Q: The target is the thiosulfate sulfurtransferase GlpE from Lactobacillales.

Target sequence: MKKINHKDINDQQLVDVRTQHEYQAGHLKNALNLNPGNFKKYATYYLDVNQPVIFIVGSEEESHLEELSESADALGFTQNNGYLLIEEVPKENLKTTETIPAEDFLNKTDDFILLDVRHPDEITRPAPEKNLVNIPFENLVNDYQSLDTSKQIFTLCGSGNRSTAAASFLESKGFNPKVIEGGMKAIQEIGK

Starting minibinder sequence: SLTLKEKATYVYFVLSLNKPDTEEGEELIDDIQNIFAKPGWKKNPELRKKLREKLEKIFEKIKDGLSEETVQRIKNILNEL

A model of the two together, with the target as the first chain:
């Protein structure tokens, strides 16, 4: 893969493969956060295999680009993919993802959307019922327009990886979502 | 040579790409990420032990699908944790 400077980004699809915590702390606008497993599982729902991808990585992942390239090729992403080091992006060009502690979310009484991106078949720990909308992450790319843009969206999954991925997608569509820290795992630990 | 963080990140990366599509697999990946997010985990014996245990759990589930070279590389790194 060719190394790309952030100033040379044009129409390429941006995929940030770093952890949810690293992405939340600082990311490029319009980058989807798909960690390696989520890239393998969800990339073809969100991305066009016929268009180039720029993978956003940290220095700890740069020595592992071969594994990423092989995964991309296996999915059909063969169109002049590149990579970029997040450490080389000036801080003024980075955005952050807003998060909320699970306890603080559970104490909210106002009007919001709780967006659960888990697939119904995997749900063993039901989400809180207040203002709940369940759109599986694989479907969100097509179904997000049903969401009321006037309401605060809180994204939820089992642990935070897919809810951060959902937040990255929604941000690219002009929403301002907040990620519930620790997902249903954290909510259940608080609420019994 | 690679740092401890870079080696652990390699194992995490390979395991993430090959993890079982199950709730347990998702939780193990999340637990690993949470350890990585804690400052000073590299100098904390309890966190390093937990990290190794979580990585080993996923590794044992997927190692039969990995090349012998990759399996040996992961084993060597896990022994350093």
């Amino acid at each position: 893969m060719k190394k790309i400077n952030h100033k040379d980004i044009n129409d390429q699809q941006l995929v940030d493969v770093r952890t949810q915590h690293e992405y939340q702390a600082g990311h490029l606008k319009n980058a989807l956060n798909l960690n390696p497993g989520n890239f393998k599982k969800y990339a073809t729902y969100y991305l066009d295999v016929n268009q180039p991808v720029i993978f956003i990585v940290g220095s700890e992942e740069e020595s592992h680009l071969e594994e990423l390239s092989e995964s991309a090729d296996a999915l059909g992403f063969t169109q002049n993919n590149g990579y970029l080091l997040i450490e080389e992006v000036p801080k003024e060009n980075l955005k952050t993802t807003e998060t909320i502690p699970a306890e603080d979310f559970l104490n909210k009484t106002d009007d919001f959307i709780l967006l659960d991106v888990r697939h119904p078949d995997e749900i063993t720990r039901p989400a809180p019922e207040k203002n709940l909308v369940n759109i599986p992450f694989e479907n969100l790319v097509n179904d997000y327009q049903s969401l009321d843009t006037s309401k605060q969206i809180f994204t939820l999954c089992g642990s935070g990886n897919r809810s951060t991925a959902a937040a990255s997608f929604l941000e690219s569509k002009g929403f301002n979502p907040k990620v519930i820290e620790g997902g249903m795992k954290a909510i259940q630990e608080i609420g019994k | 040579s690679l740092t401890l963080k870079e080696k652990a990140t390699y194992v995490y990366f390979v395991l993430s790409l090959n993890k079982p599509d199950t709730e347990e697999g998702e939780e193990l990946i999340d637990d690993i990420q949470n350890i990585f997010a804690k400052p000073g985990w590299k100098k904390n014996p309890e966190l390093r032990k937990k990290l190794r245990e979580k990585l080993e759990k996923i590794f044992e589930k997927i190692k039969d699908g990995l090349s012998e070279e990759t399996v040996q590389r992961i084993k060597n790194i896990l022994n350093e944790l």

A: Every structure and binding outcome discussed here is a computed prediction, not a measurement.

Q: What does F13Y+R73P do to the binder?

A: Binder Phe13, in helix 1, rests against the target's Val17, Pro36, Glu61 and Leu68, while Arg73, in helix 4, grazes target Glu67. The mutant ranks worse than the start. Tyr13 loses target Val17, and Pro73 has no lasting contact. A hydroxyl may suit this largely nonpolar patch poorly, and proline may disturb the helix, but the effects can't be separated.

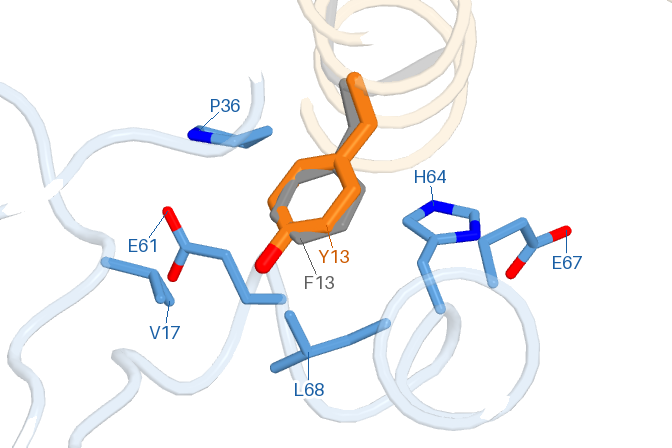
F13Y near target Val17, Pro36, Glu61 and Leu68, with the old side chain gray, the new one orange and target residues blue. These views use one predicted model apiece and draw its polar contacts as dashes; only those that persist from model to model count as bonds in the text.

Q: How about N18Y+D21Q?

A: Binder Asn18 brushes target Lys40, and the loop residue Asp21 forms a salt bridge with target Lys41. Computed binding goes down. Tyr18 still only brushes Lys40, and neutral Gln21 hardly reaches Lys41, so the lost charge pair is a plausible cause.

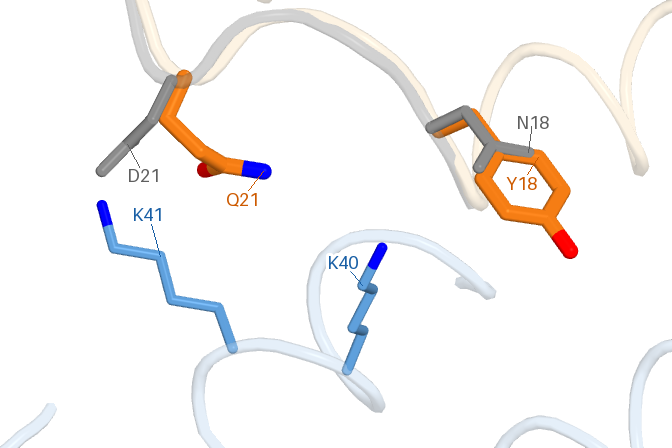
N18Y+D21Q beside target Lys40 and Lys41.

Q: What happens with D31N?

A: Asp31, in binder helix 2, makes a salt bridge with target Lys185. The mutant ranks about level with the start and isn't kept. Asn31 hydrogen-bonds to the same lysine, which may be an adequate substitute.

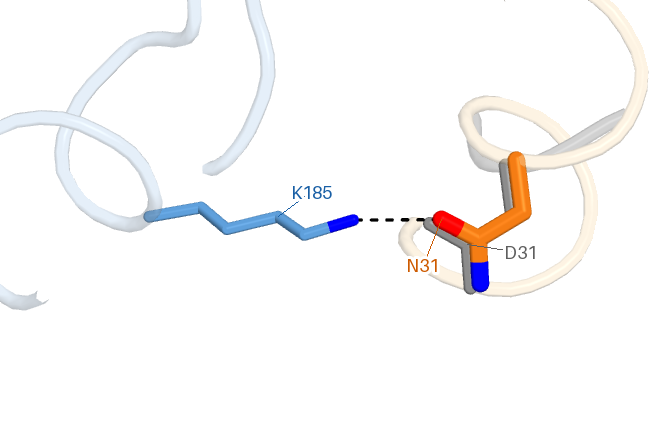
D31N beside target Lys185.

Q: And I29A?

A: Ile29, also in binder helix 2, only skims target Asn35 and Asn161. The change is predicted to weaken binding greatly. No reliable bound arrangement emerges, so there are no new contacts to read. The bulky isoleucine may support the binder's own fold in a way alanine can't.

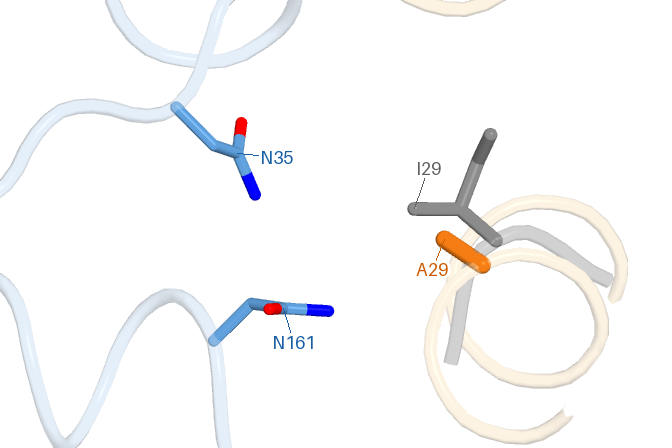
I29A with target Asn35 and Asn161.

Q: How does T3S+Y10W fare?

A: Binder Thr3 lies in a loop without steady target contact, while Tyr10 leans on target His64 and shares a backbone hydrogen bond with it. Computed binding is essentially unchanged, and neither change is kept. Ser3 remains unengaged. Trp10 preserves the His64 interactions and adds packing and a hydrogen bond with target Glu67. Binder Thr9 meanwhile trades target Glu60 and Glu61 for His64, so gains and losses may cancel.

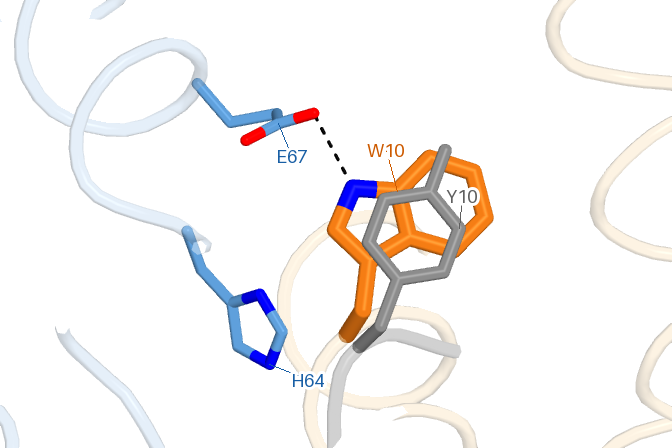
Y10W next to target His64 and Glu67.

Q: What about Y10N+D30L?

A: Binder Tyr10 lies against target His64, and binder Asp30 hydrogen-bonds to target Gln20 and touches Ser159. This pair is predicted to diminish binding. Asn10 still touches His64 but loses the backbone hydrogen bond. Leu30 gives up Gln20 and meets target Ser159, Gly182 and Lys185. Either the missing ring or the added bulk in a polar spot could be responsible.

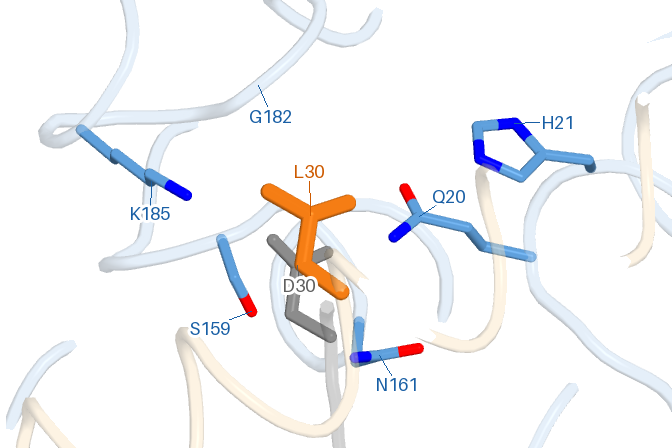
D30L among target Gln20, Ser159, Gly182 and Lys185.

Q: What does Q33Y do?

A: Gln33, in binder helix 2, sits against target Thr19 and hydrogen-bonds to target Gln20 and Asn161. The mutant ranks far worse. Tyr33 touches target Thr19 and Glu22, but those hydrogen bonds are gone. Glutamine's amide can both donate and accept, and a rigid ring probably can't reproduce its geometry.

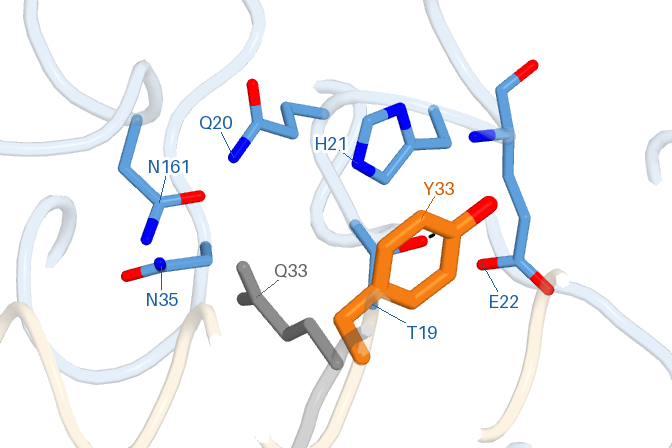
Q33Y with target Thr19, Gln20, Glu22 and Asn161.

Q: And E6R+Y12E, in helix 1?

A: Binder Glu6 contacts target Glu60 and has a backbone hydrogen bond with His64. Binder Tyr12 lightly touches target Thr19, Asn35 and Pro36. Computed binding goes down sharply. Arg6 stays on Glu60 but bonds to the backbone of target Ser59 instead, and Glu12 has no stable partner. Binder Thr9 and Phe13 lose target Glu61, and binder Ser16 loses Pro36. This suggests that helix 1 sits differently, through either change or both.

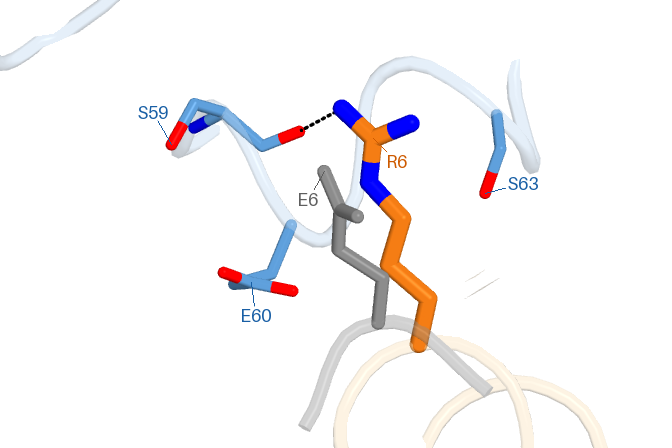
E6R near target Ser59, Glu60 and Ser63.

Q: What comes of R73F?

A: Binder Arg73 has only its glancing contact with target Glu67. The change is predicted to weaken binding. Phe73 finds no steady partner on the target. Both mutants that replace this arginine rank worse, so its charge or its role in helix 4 may matter, though the contacts explain little.

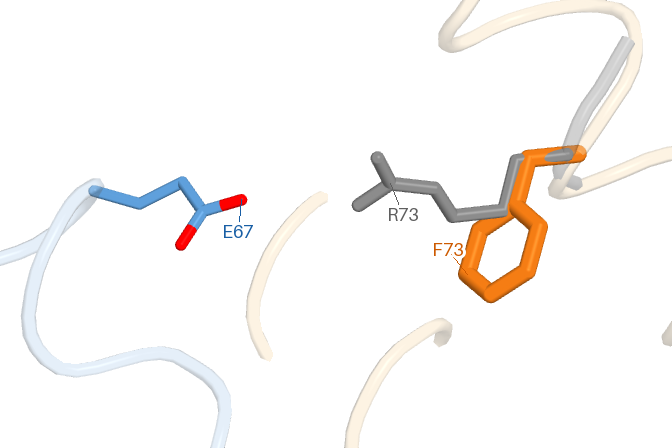
R73F with target Glu67.

Q: How does T9M+Y10F compare?

A: Binder Thr9 lies against target Glu60 and Glu61, and binder Tyr10 against target His64. The ranking hardly moves, so the start remains the best design so far. Met9 keeps only Glu61, while Phe10 retains the packing and backbone hydrogen bond with His64. The tyrosine hydroxyl appears dispensable.

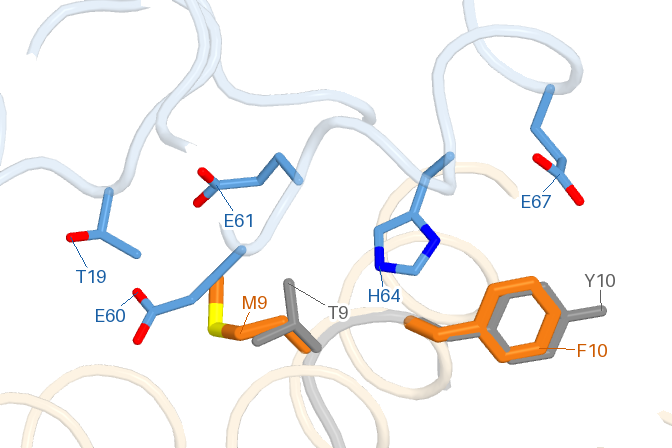
T9M+Y10F near target Glu60, Glu61 and His64.

Q: What about Y12F+N18D?

A: Binder Tyr12 skims target Thr19, Asn35 and Pro36, and binder Asn18 skims target Lys40. Together the changes are predicted to diminish binding greatly. Asp18 gains a salt bridge with Lys40, but Phe12 has no lasting contact, and binder Thr9 and Phe13 again lose target Glu61. Binder Asp21 also ends up near the like charge of target Glu122. Both mutants lacking Tyr12 fall far, hinting that it helps seat the helix, though neither isolates it.

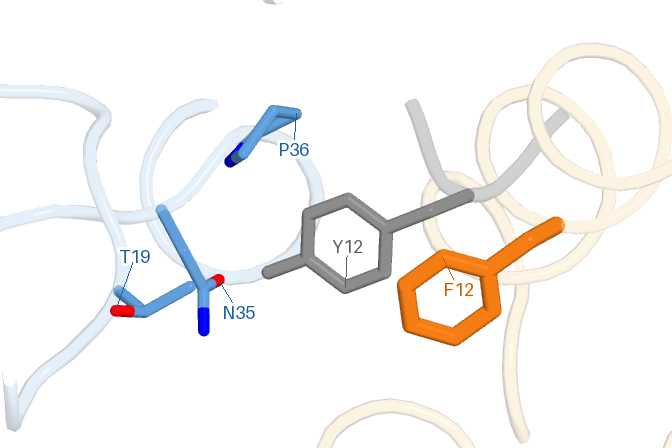
Y12F with target Thr19, Asn35 and Pro36.

Q: What happens with F13S?

A: Binder Phe13 covers the patch formed by target Val17, Pro36, Glu61 and Leu68. Computed binding goes down steeply. Ser13 leaves that patch to touch and hydrogen-bond with target His64, while binder Glu6 and Tyr10 lose their backbone hydrogen bonds to that histidine. A small polar side chain probably can't replace the ring's nonpolar packing.

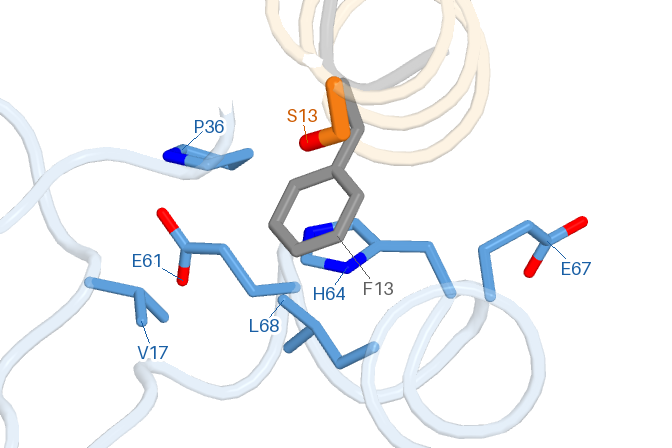
F13S among target Val17, Pro36, Glu61, His64 and Leu68.

Q: And D30A?

A: Binder Asp30 hydrogen-bonds to target Gln20 and rests on Ser159. The change is predicted to boost binding greatly, and this mutant becomes the best design so far. Ala30 just grazes target Gln20, Ser159 and Asn161, and binder Phe13 picks up target Glu67. Partly burying a carboxylate here may cost more than its hydrogen bond returns. Leucine also removes the charge, but its bulk or the accompanying Y10N could mask any benefit.

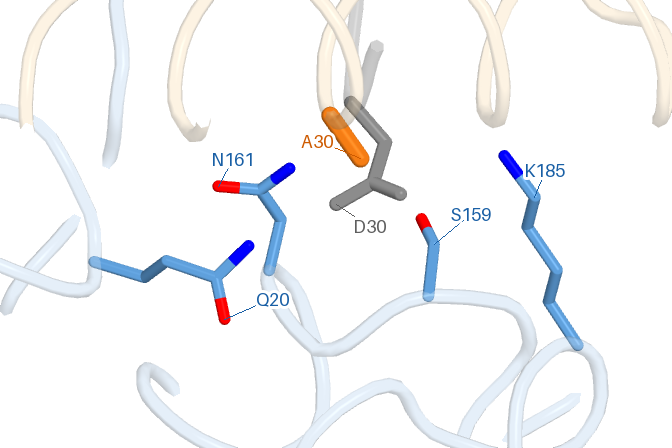
D30A near target Gln20, Ser159, Asn161 and Lys185.

Q: With D30A in place, what does K5R do?

A: Lys5, in binder helix 1, lies against target Glu60. Predicted binding holds about steady, and the change isn't kept. Arg5 retains Glu60 and adds a salt bridge with target Glu22, while binder Phe13 loses target Glu67. Competition from water may leave the new charge pair worth little.

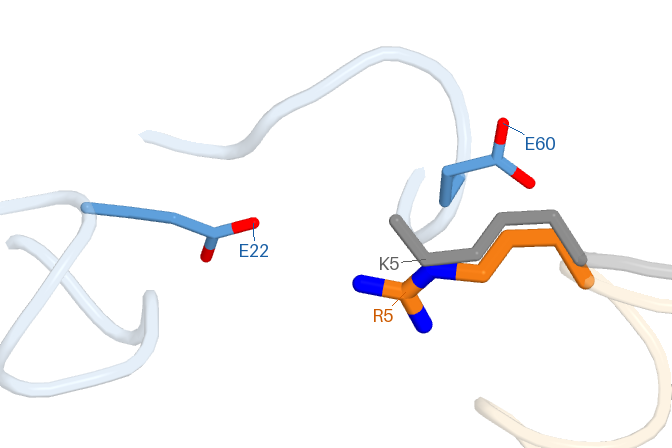
K5R with target Glu22 and Glu60.

Q: How about E27D+K42D?

A: In the best design so far, binder Glu27 in helix 2 touches target Lys185, and binder Lys42 sits in a loop with no steady target contact. The mutant ranks better, and both changes are kept. Asp27 stays on Lys185 and forms a salt bridge with target Arg125, while Asp42 remains unengaged. Binder Glu23, Thr9 and Tyr10 gain packing against target Arg125, His64 and Glu67, respectively. The shorter acid may fit this basic patch better, but the charge reversal at position 42 could also contribute.

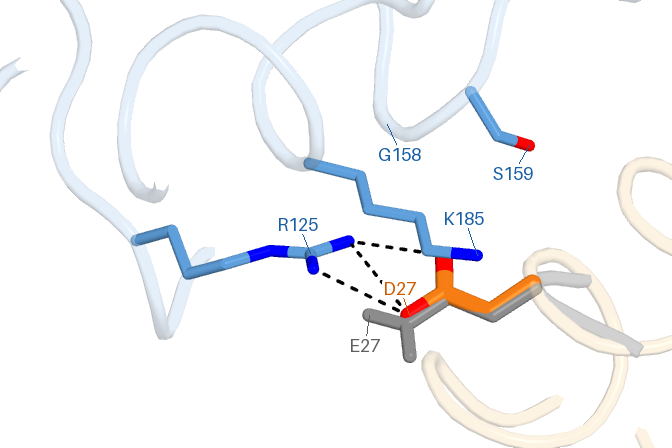
E27D among target Arg125, Gly158, Ser159 and Lys185.

Q: Which design ranks best overall?

A: The one carrying E27D+D30A+K42D, which ranks far better than the start and has a confidently predicted interface.

Its sequence: SLTLKEKATYVYFVLSLNKPDTEEGEDLIADIQNIFAKPGWDKNPELRKKLREKLEKIFEKIKDGLSEETVQRIKNILNEL

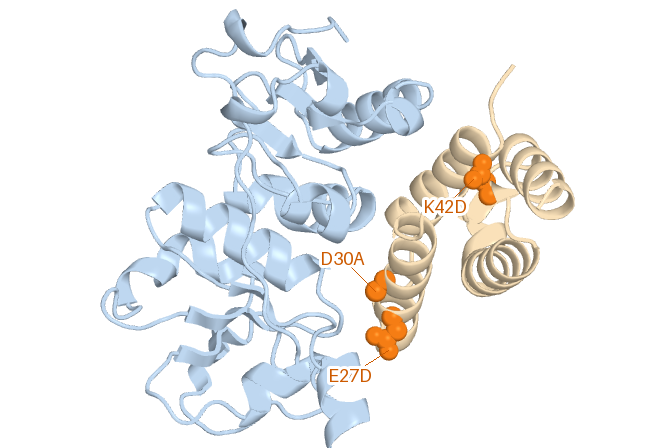
The whole final complex, with the target pale blue, the binder pale orange and side chains that differ from the start as orange spheres.

Q: What does this target want from a binder?

A: On binder helix 1, the predictions favor phenylalanine at position 13, against target Val17, Pro36 and Leu68. Position 10, beside target His64, appears to accept various aromatic rings. In the following loop, an acid at 21 seems useful for pairing with target Lys41.

On binder helix 2, they favor a small, uncharged residue at 30 and glutamine at 33 to hydrogen-bond with target Gln20 and Asn161. Acids at 23, 26, 27 and 31 face the target's basic Arg125, Arg162 and Lys185, although asparagine serves about as well at 31.

The predictions argue against a small polar residue at binder position 13, aspartate at 30 and tyrosine at 33. They also favor keeping the binder's Ile29, Arg73 and probably Tyr12, even though these scarcely meet the target.